The starting design was an 84-residue minibinder directed against the putative DNA endonuclease SmrA from Alteromonadaceae. All structures and effects on binding described here were computed, not measured.

Target sequence: MKSHDQSNAFSEAMSDVTPLKQDDKVWPSSGDKDSLAKRLKREALERQQQEDANYLRVEAVDPIDPYDFICFKKDGVQEGVYKNLRTGKYPIDTVINLRQQSYDKARQALFEQLRLAHERGIRTLLVHHGLGLQAKPFPGVLKSYVNQWLRQMPEVIAFHTALKAHGGQGATYVLLQKNTVQKQTNRERHAKR

Starting design: NRYLKKIFIAQRVVPSLKKYPEEDLERTLKFAKGQLKVMKRYLRELKKAEDSPENRELIKMIKEVIKEIKEFIKEVEKKIKEQQ

The predicted pose of the binder on its target:
Amino acid sequence: MKSHDQSNAFSEAMSDVTPLKQDDKVWPSSGDKDSLAKRLKREALERQQQEDANYLRVEAVDPIDPYDFICFKKDGVQEGVYKNLRTGKYPIDTVINLRQQSYDKARQALFEQLRLAHERGIRTLLVHHGLGLQAKPFPGVLKSYVNQWLRQMPEVIAFHTALKAHGGQGATYVLLQKNTVQKQTNRERHAKR
Amino acid sequence: NRYLKKIFIAQRVVPSLKKYPEEDLERTLKFAKGQLKVMKRYLRELKKAEDSPENRELIKMIKEVIKEIKEFIKEVEKKIKEQQ
């Protein structure tokens, strides 16, 4: 077995790129670089593990009328913060578009994208889920799931149906918990001028 | 009434699943069983709420939806067994 410290140096070499020169590198797995097939298999296993970790439930959904508002605020969120969220005062840092996706695909997309946004220090985002007036098996099924899923995610501290200019009852403002540990590290790396 | 809109939506579920069947019968079965649990929860909540003519009518409507969902579940389970 080759030393695994070779694989750490090799991670750096892979960010250097590289081509295989016939003699030495391969890769590393590398000089003989990891074959493409091995990388793809590893990536597929990682995706499987992320899907297995997805705790958003699909077995039961509480129906929400497509034209009703959805909203939620954790205990401890100040009323002024919630008011700013529901009145659209906060800048929208990113958008998650779930329109025209099955609820299974939307479940995966919401889980992955919202958690990534939180890791990047994003506080406010907009989810487009649509009204779903023609959705099967009932109108508003995706919106009904989104209402439920956002309550299941600990990163979400509040949400409220968006103003008409941002999609109205087909969209939802979401406020995320502040990520102070990752934000400090990311600030050091991504400080831009 | 907060339950009335939810019951009207739920009444559409079985007819829609029959008219537009999905290929994945296991997924259909899981969804139908989930909606059954939701309707049974509404039934319990309404039975604990104040006794009113409106609530008695809502209870009657929910019981009919529950019956329809249960029958549909049996139909899907039979189809799954026929494929295995």

Two binder helices lay mainly against two target loops. On helix 1, Lys5 and Lys6 formed salt bridges with target Asp68 and Asp62, while Ile9, Val13 and Leu17 covered target Pro63, Pro137 and Phe138. On helix 2, Phe31 rested against target Val61, Pro137 and Phe138, and Tyr42 hydrogen-bonded to target Asp62. This design was the first template, the running best on which edits were made.

## Design 1

Changing lysine 5 to phenylalanine, tyrosine 20 to aspartate, lysine 30 to tyrosine and valine 38 to glutamate was predicted to be severely damaging. No reliable complex emerged. Losing the salt bridge to target Asp68 and putting a charge beside target Ala60 may have contributed, but no edit was isolated.

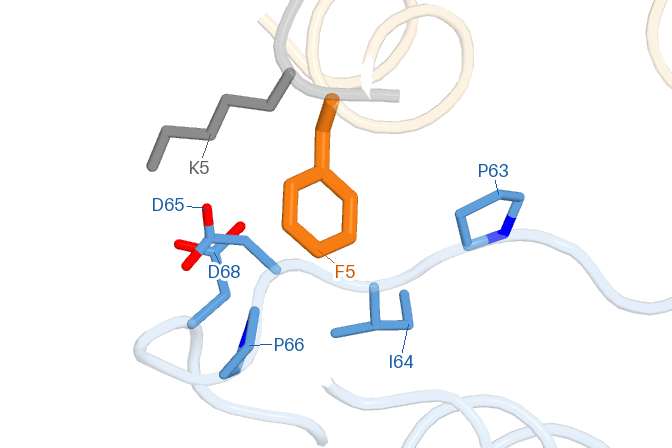
Lysine 5 (gray) to phenylalanine (orange), overlaid on the template pose near target Asp65 and Asp68 (blue). Only one of the repeated predictions is pictured each time, with dashes for its possible hydrogen bonds; the text counts only contacts that most of the models share.

## Design 2

With phenylalanine 31 to leucine, predicted binding was greatly reduced. Leucine kept target Pro137 and reached Tyr103 but lost Val61 and Phe138, suggesting that a broad ring was better able to span the two loops.

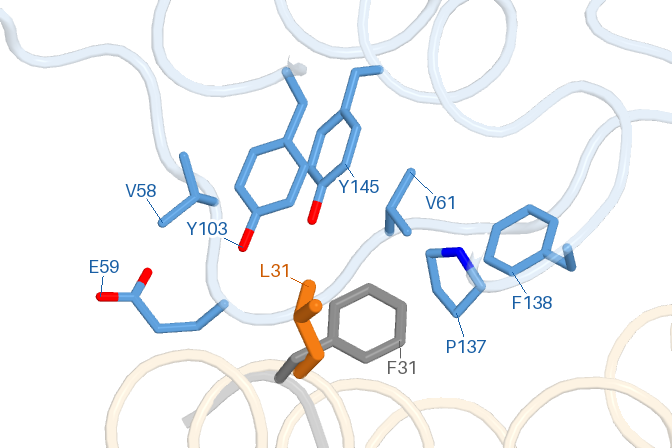
Phenylalanine 31 to leucine among target Val61, Tyr103, Pro137 and Phe138.

## Design 3

Alanine 10 to methionine with lysine 30 to phenylalanine came out ahead in the prediction. Met10 reached target Pro63, where alanine had lacked a stable contact, and Phe30 lay against target Val58, whereas lysine had only grazed Glu59. The binder shifted, trading the salt bridge from Lys6 to target Asp62 for one from Arg12 to target Asp65. Added nonpolar contact plausibly helped, and both edits entered the template.

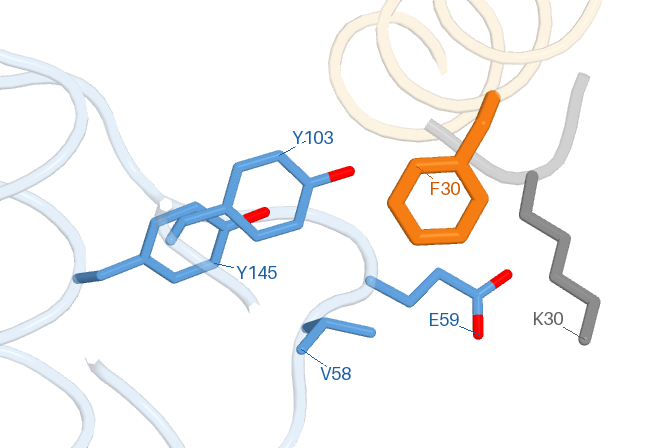
Lysine 30 to phenylalanine beside target Val58 and Glu59.

## Design 4

Proline 21 to glutamate was predicted to be beneficial and was carried forward. Proline had brushed target Lys136, while glutamate made no lasting contact. Binder Glu23 now met that lysine, and Ser16 lost its hydrogen bond to the target Pro137 backbone. The contacts did not clearly explain the gain.

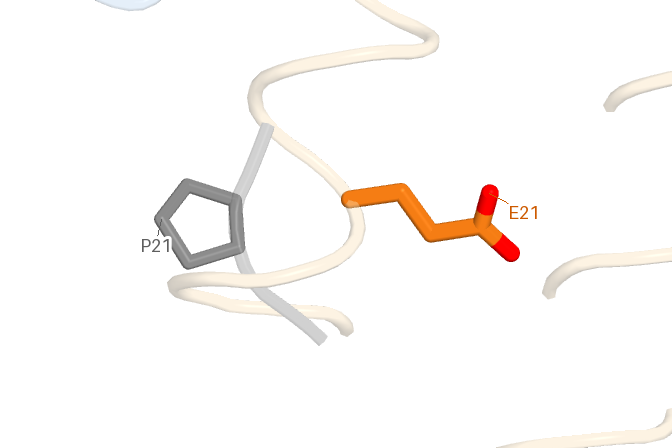
Proline 21 to glutamate, with the earlier binder overlaid on the new pose and no target residue close enough to draw.

## Design 5

Serine 16 to alanine was predicted to be strongly deleterious. Serine had rested on target Phe138, whereas alanine met Pro137 in a shifted pose. Binder Ile9, Arg12 and Val13 lost contacts with target Ile64, Asp65 and Pro63, respectively, so the small hydroxyl may have helped to position helix 1.

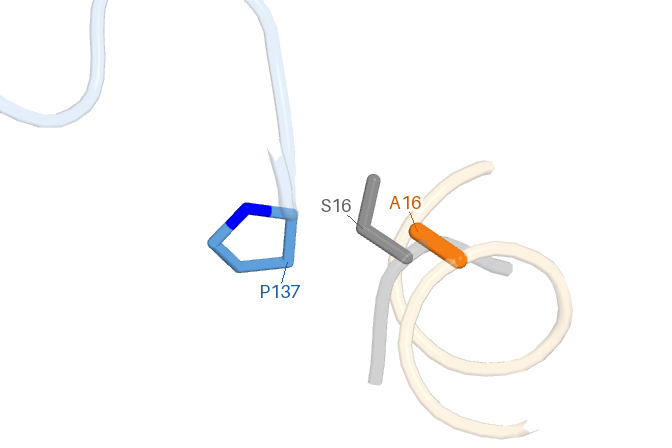
Serine 16 to alanine near target Pro137, with the template overlaid on the new pose.

## Design 6

Together, methionine 10 to tyrosine, arginine 12 to asparagine, arginine 27 to lysine and lysine 37 to tyrosine came out far behind in the prediction. Tyr10 still met target Pro63, and position 27 gave up only a marginal contact. The neutral residues at 12 and 37 lost salt bridges to target Asp65 and Glu59, a likely part of the cost.

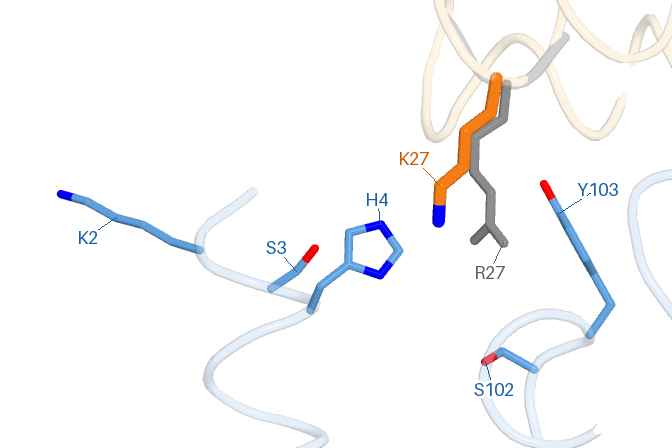
Arginine 27 to lysine near target Ser102 and Tyr103.

## Design 7

Isoleucine 9 to leucine, valine 13 to isoleucine, phenylalanine 30 to valine and lysine 37 to leucine sharply reduced predicted binding. Leu9 exchanged target Ile64 for Phe138 and Pro139, while positions 13, 30 and 37 lost target Pro63, Val58 and Glu59, respectively. The binder moved and Arg12 lost its salt bridge, leaving no single evident cause.

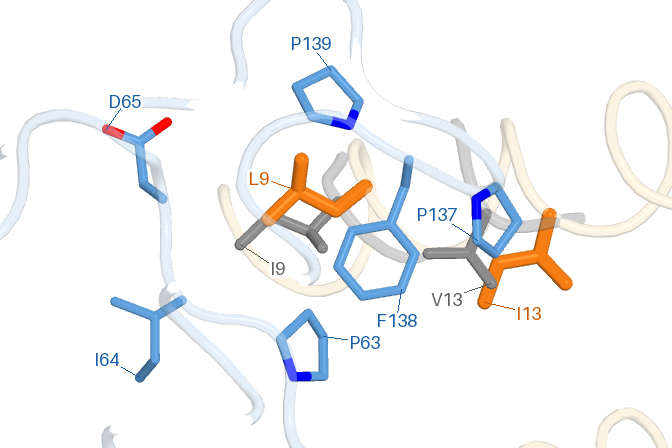
Isoleucine 9 to leucine and valine 13 to isoleucine near target Pro63 and Phe138, with the template overlaid on the new pose.

## Design 8

Pairing isoleucine 9 to leucine with arginine 27 to lysine was predicted to be damaging. Leu9 retained target Pro63 and Ile64 and added Asp65, while Lys27 lost only a glancing contact with target Tyr103. These changes did not account for the decline.

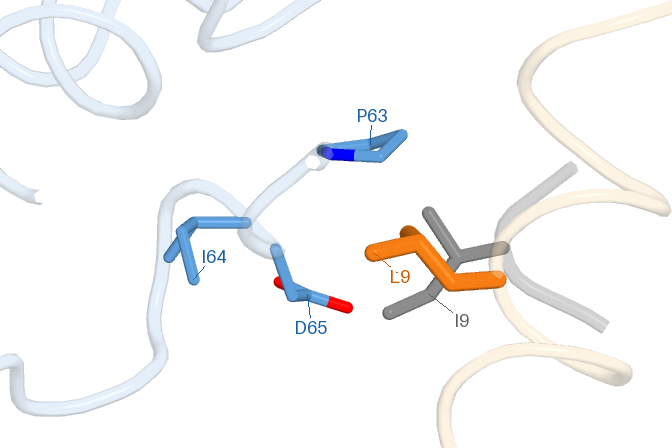
Isoleucine 9 to leucine against target Pro63, Ile64 and Asp65.

## Design 9

Phenylalanine 31 to aspartate came out behind in the prediction. Aspartate kept target Pro137 but lost Tyr103 and Tyr145. A short carboxylate, costly to remove from water, probably suited these ring-lined surroundings poorly.

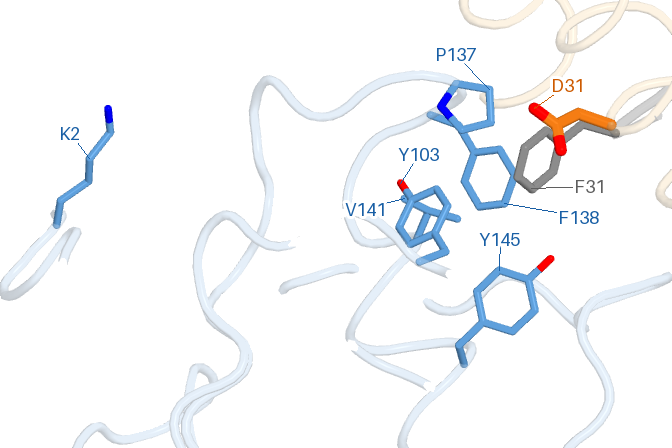
Phenylalanine 31 to aspartate among target Tyr103, Pro137 and Tyr145.

## Design 10

Arginine 12 to methionine, serine 16 to proline, phenylalanine 31 to isoleucine and glycine 34 to alanine were jointly predicted to be highly deleterious. The binder could not be placed with confidence. The edits removed the charge facing target Asp65 and the ring against target Pro137, and proline, lacking a backbone amide hydrogen, may have distorted helix 1.

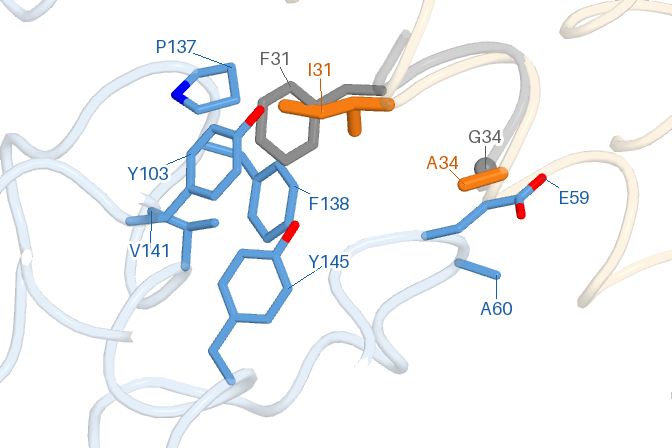
Phenylalanine 31 to isoleucine and glycine 34 to alanine, overlaid on the template pose near target Ala60, Pro137 and Tyr145.

## Design 11

After arginine 12 to asparagine and arginine 27 to alanine, predicted binding was reduced. Neither new residue held a stable contact. The salt bridge to target Asp65 disappeared, as did that between binder Lys37 and target Glu59, suggesting a cost from lost charge pairing.

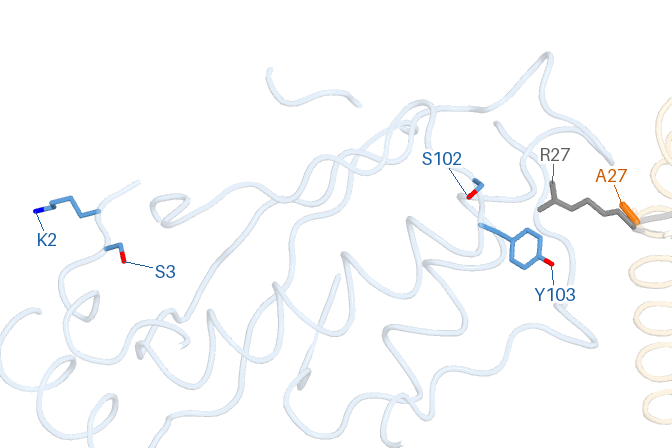
Arginine 27 to alanine near target Ser102 and Tyr103.

## Design 12

The combination of lysine 5 to arginine, isoleucine 9 to valine, glutamate 26 to proline and glutamine 35 to methionine was predicted to be advantageous. Arg5, with its broad guanidinium group, paired with target Asp65 as well as Asp68. Val9 preserved contact with target Pro63 and Ile64, and position 26 remained without a stable partner. Met35 replaced a hydrogen bond to the target Val61 backbone with nonpolar contact against Val61 and Pro63.

In the shifted pose, binder Phe31 exchanged target Tyr103 for Phe138, and Ser16 regained its hydrogen bond. Better charge pairing and packing may both have contributed, although no edit could be credited alone. All four entered the template.

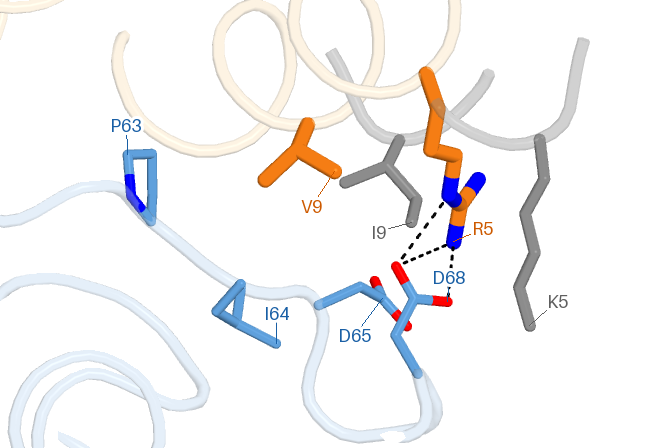
Isoleucine 9 to valine and lysine 5 to arginine beside target Pro63, Ile64, Asp65 and Asp68.

## Design 13

Tyrosine 42 to lysine fell far behind in the prediction. Tyrosine had both lain against target Asp62 and hydrogen-bonded to it. Despite its complementary charge, lysine found no steady partner and the pose shifted, suggesting that a rigidly placed donor mattered more here than charge.

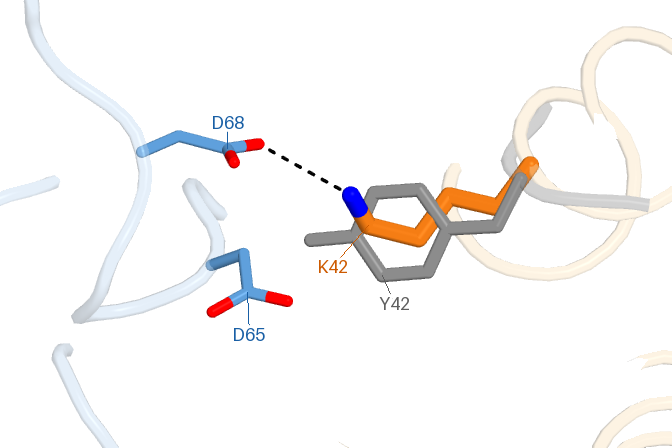
Tyrosine 42 to lysine with target Asp65 and Asp68, the template overlaid on the new pose.

## Design 14

Phenylalanine 31 to methionine with tyrosine 42 to histidine was predicted to be deleterious. Met31 kept target Pro137 and Tyr145 and gained Tyr103, but lost Met14, Phe138 and Val141. His42 retained the hydrogen bond to target Asp62 without the packing. Either site may have fitted less closely.

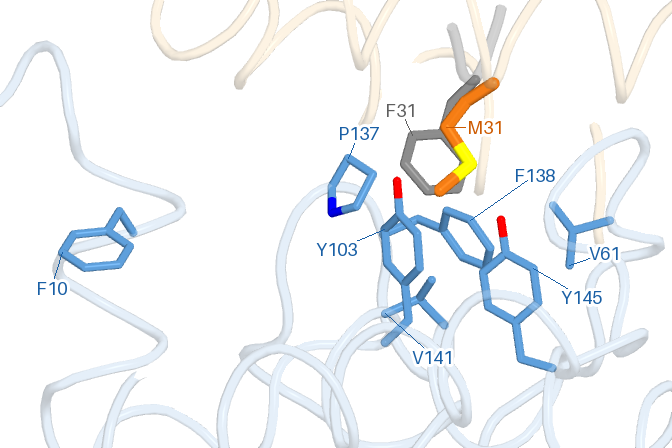
Phenylalanine 31 to methionine among target Tyr103, Pro137, Phe138, Val141 and Tyr145.

## Design 15

Arginine 27 to valine and phenylalanine 30 to tyrosine reduced predicted binding. Valine fell short of target Ala13 and Pro137, which arginine had reached. Tyr30 hydrogen-bonded to the target backbone at Val58 and Glu59 but gave up packing against Ala9, Phe10 and Val58. The new polar contacts apparently did not repay these losses.

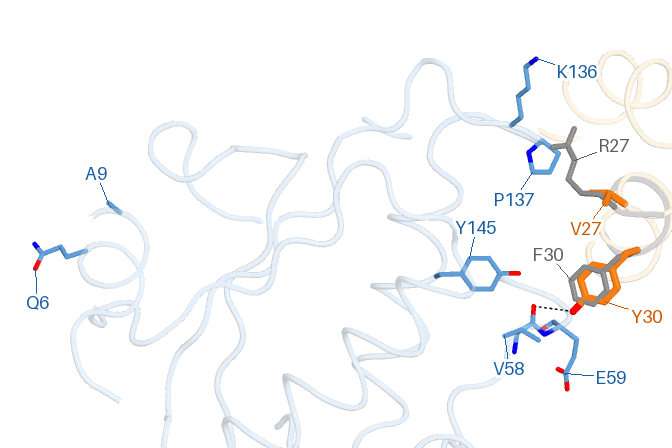
Phenylalanine 30 to tyrosine and arginine 27 to valine near target Ala9, Val58, Glu59 and Pro137.

## Design 16

Arginine 27 to tyrosine with phenylalanine 31 to leucine was predicted to be very damaging. Tyr27 met target Tyr103 and Pro137 and hydrogen-bonded to Tyr145, but Leu31 kept only target Pro137, and the binder moved. Consistent with design 2, leucine seemed a poor substitute, even with a new ring nearby.

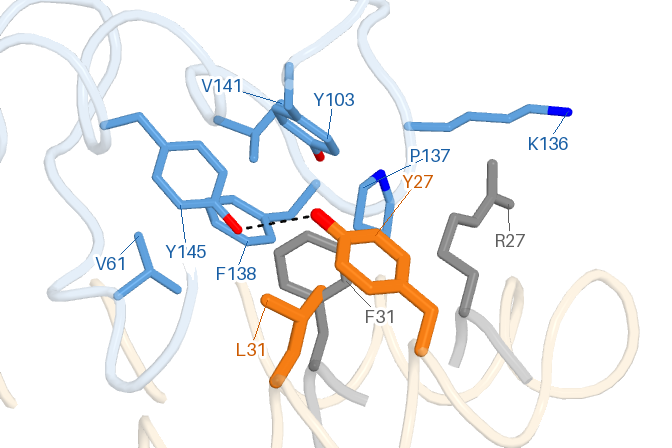
Phenylalanine 31 to leucine and arginine 27 to tyrosine near target Tyr103, Pro137 and Tyr145.

## Final design and target preferences

Design 12 was the best overall, with predicted binding greatly improved over the start and a confidently modelled interface. It carried Arg5, Val9, Met10, Glu21, Pro26, Phe30 and Met35.

Final sequence: NRYLRKIFVMQRVVPSLKKYEEEDLPRTLFFAKGMLKVMKRYLRELKKAEDSPENRELIKMIKEVIKEIKEFIKEVEKKIKEQQ

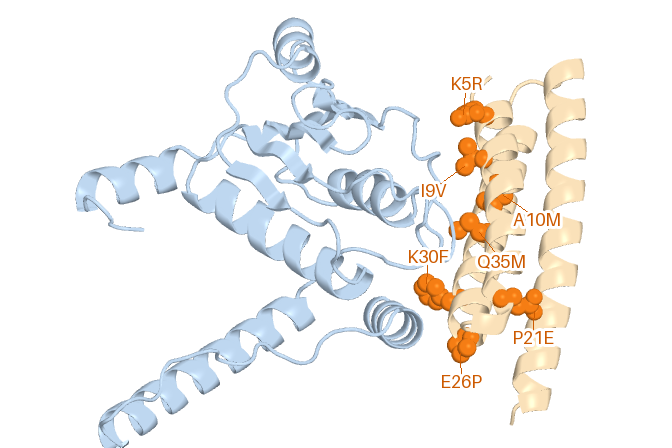
The final complex, with the target pale blue, the binder pale orange and side chains differing from the start as orange spheres.

The predictions favored a nonpolar center. Binder Phe31 lay among target Met14, Pro137, Phe138, Val141 and Tyr145, and every design replacing it fell behind. Binder Phe30 covered target Ala9, Phe10 and Val58, while binder Val9, Met10, Val13 and Met35 surrounded target Pro63.

Around this center, they favored basic side chains at binder positions 5, 12, 37 and 41, facing the target's acidic loop from Glu59 to Asp68, although none was tested alone. Single edits supported two hydroxyl-bearing binder residues, Ser16 by target Pro137 and Tyr42 on target Asp62. The predictions argued against replacing either as tried here, against nonaromatic residues at 31 and, on the weaker evidence of combined edits, against giving up Arg27 or the positive charges at 12 and 37.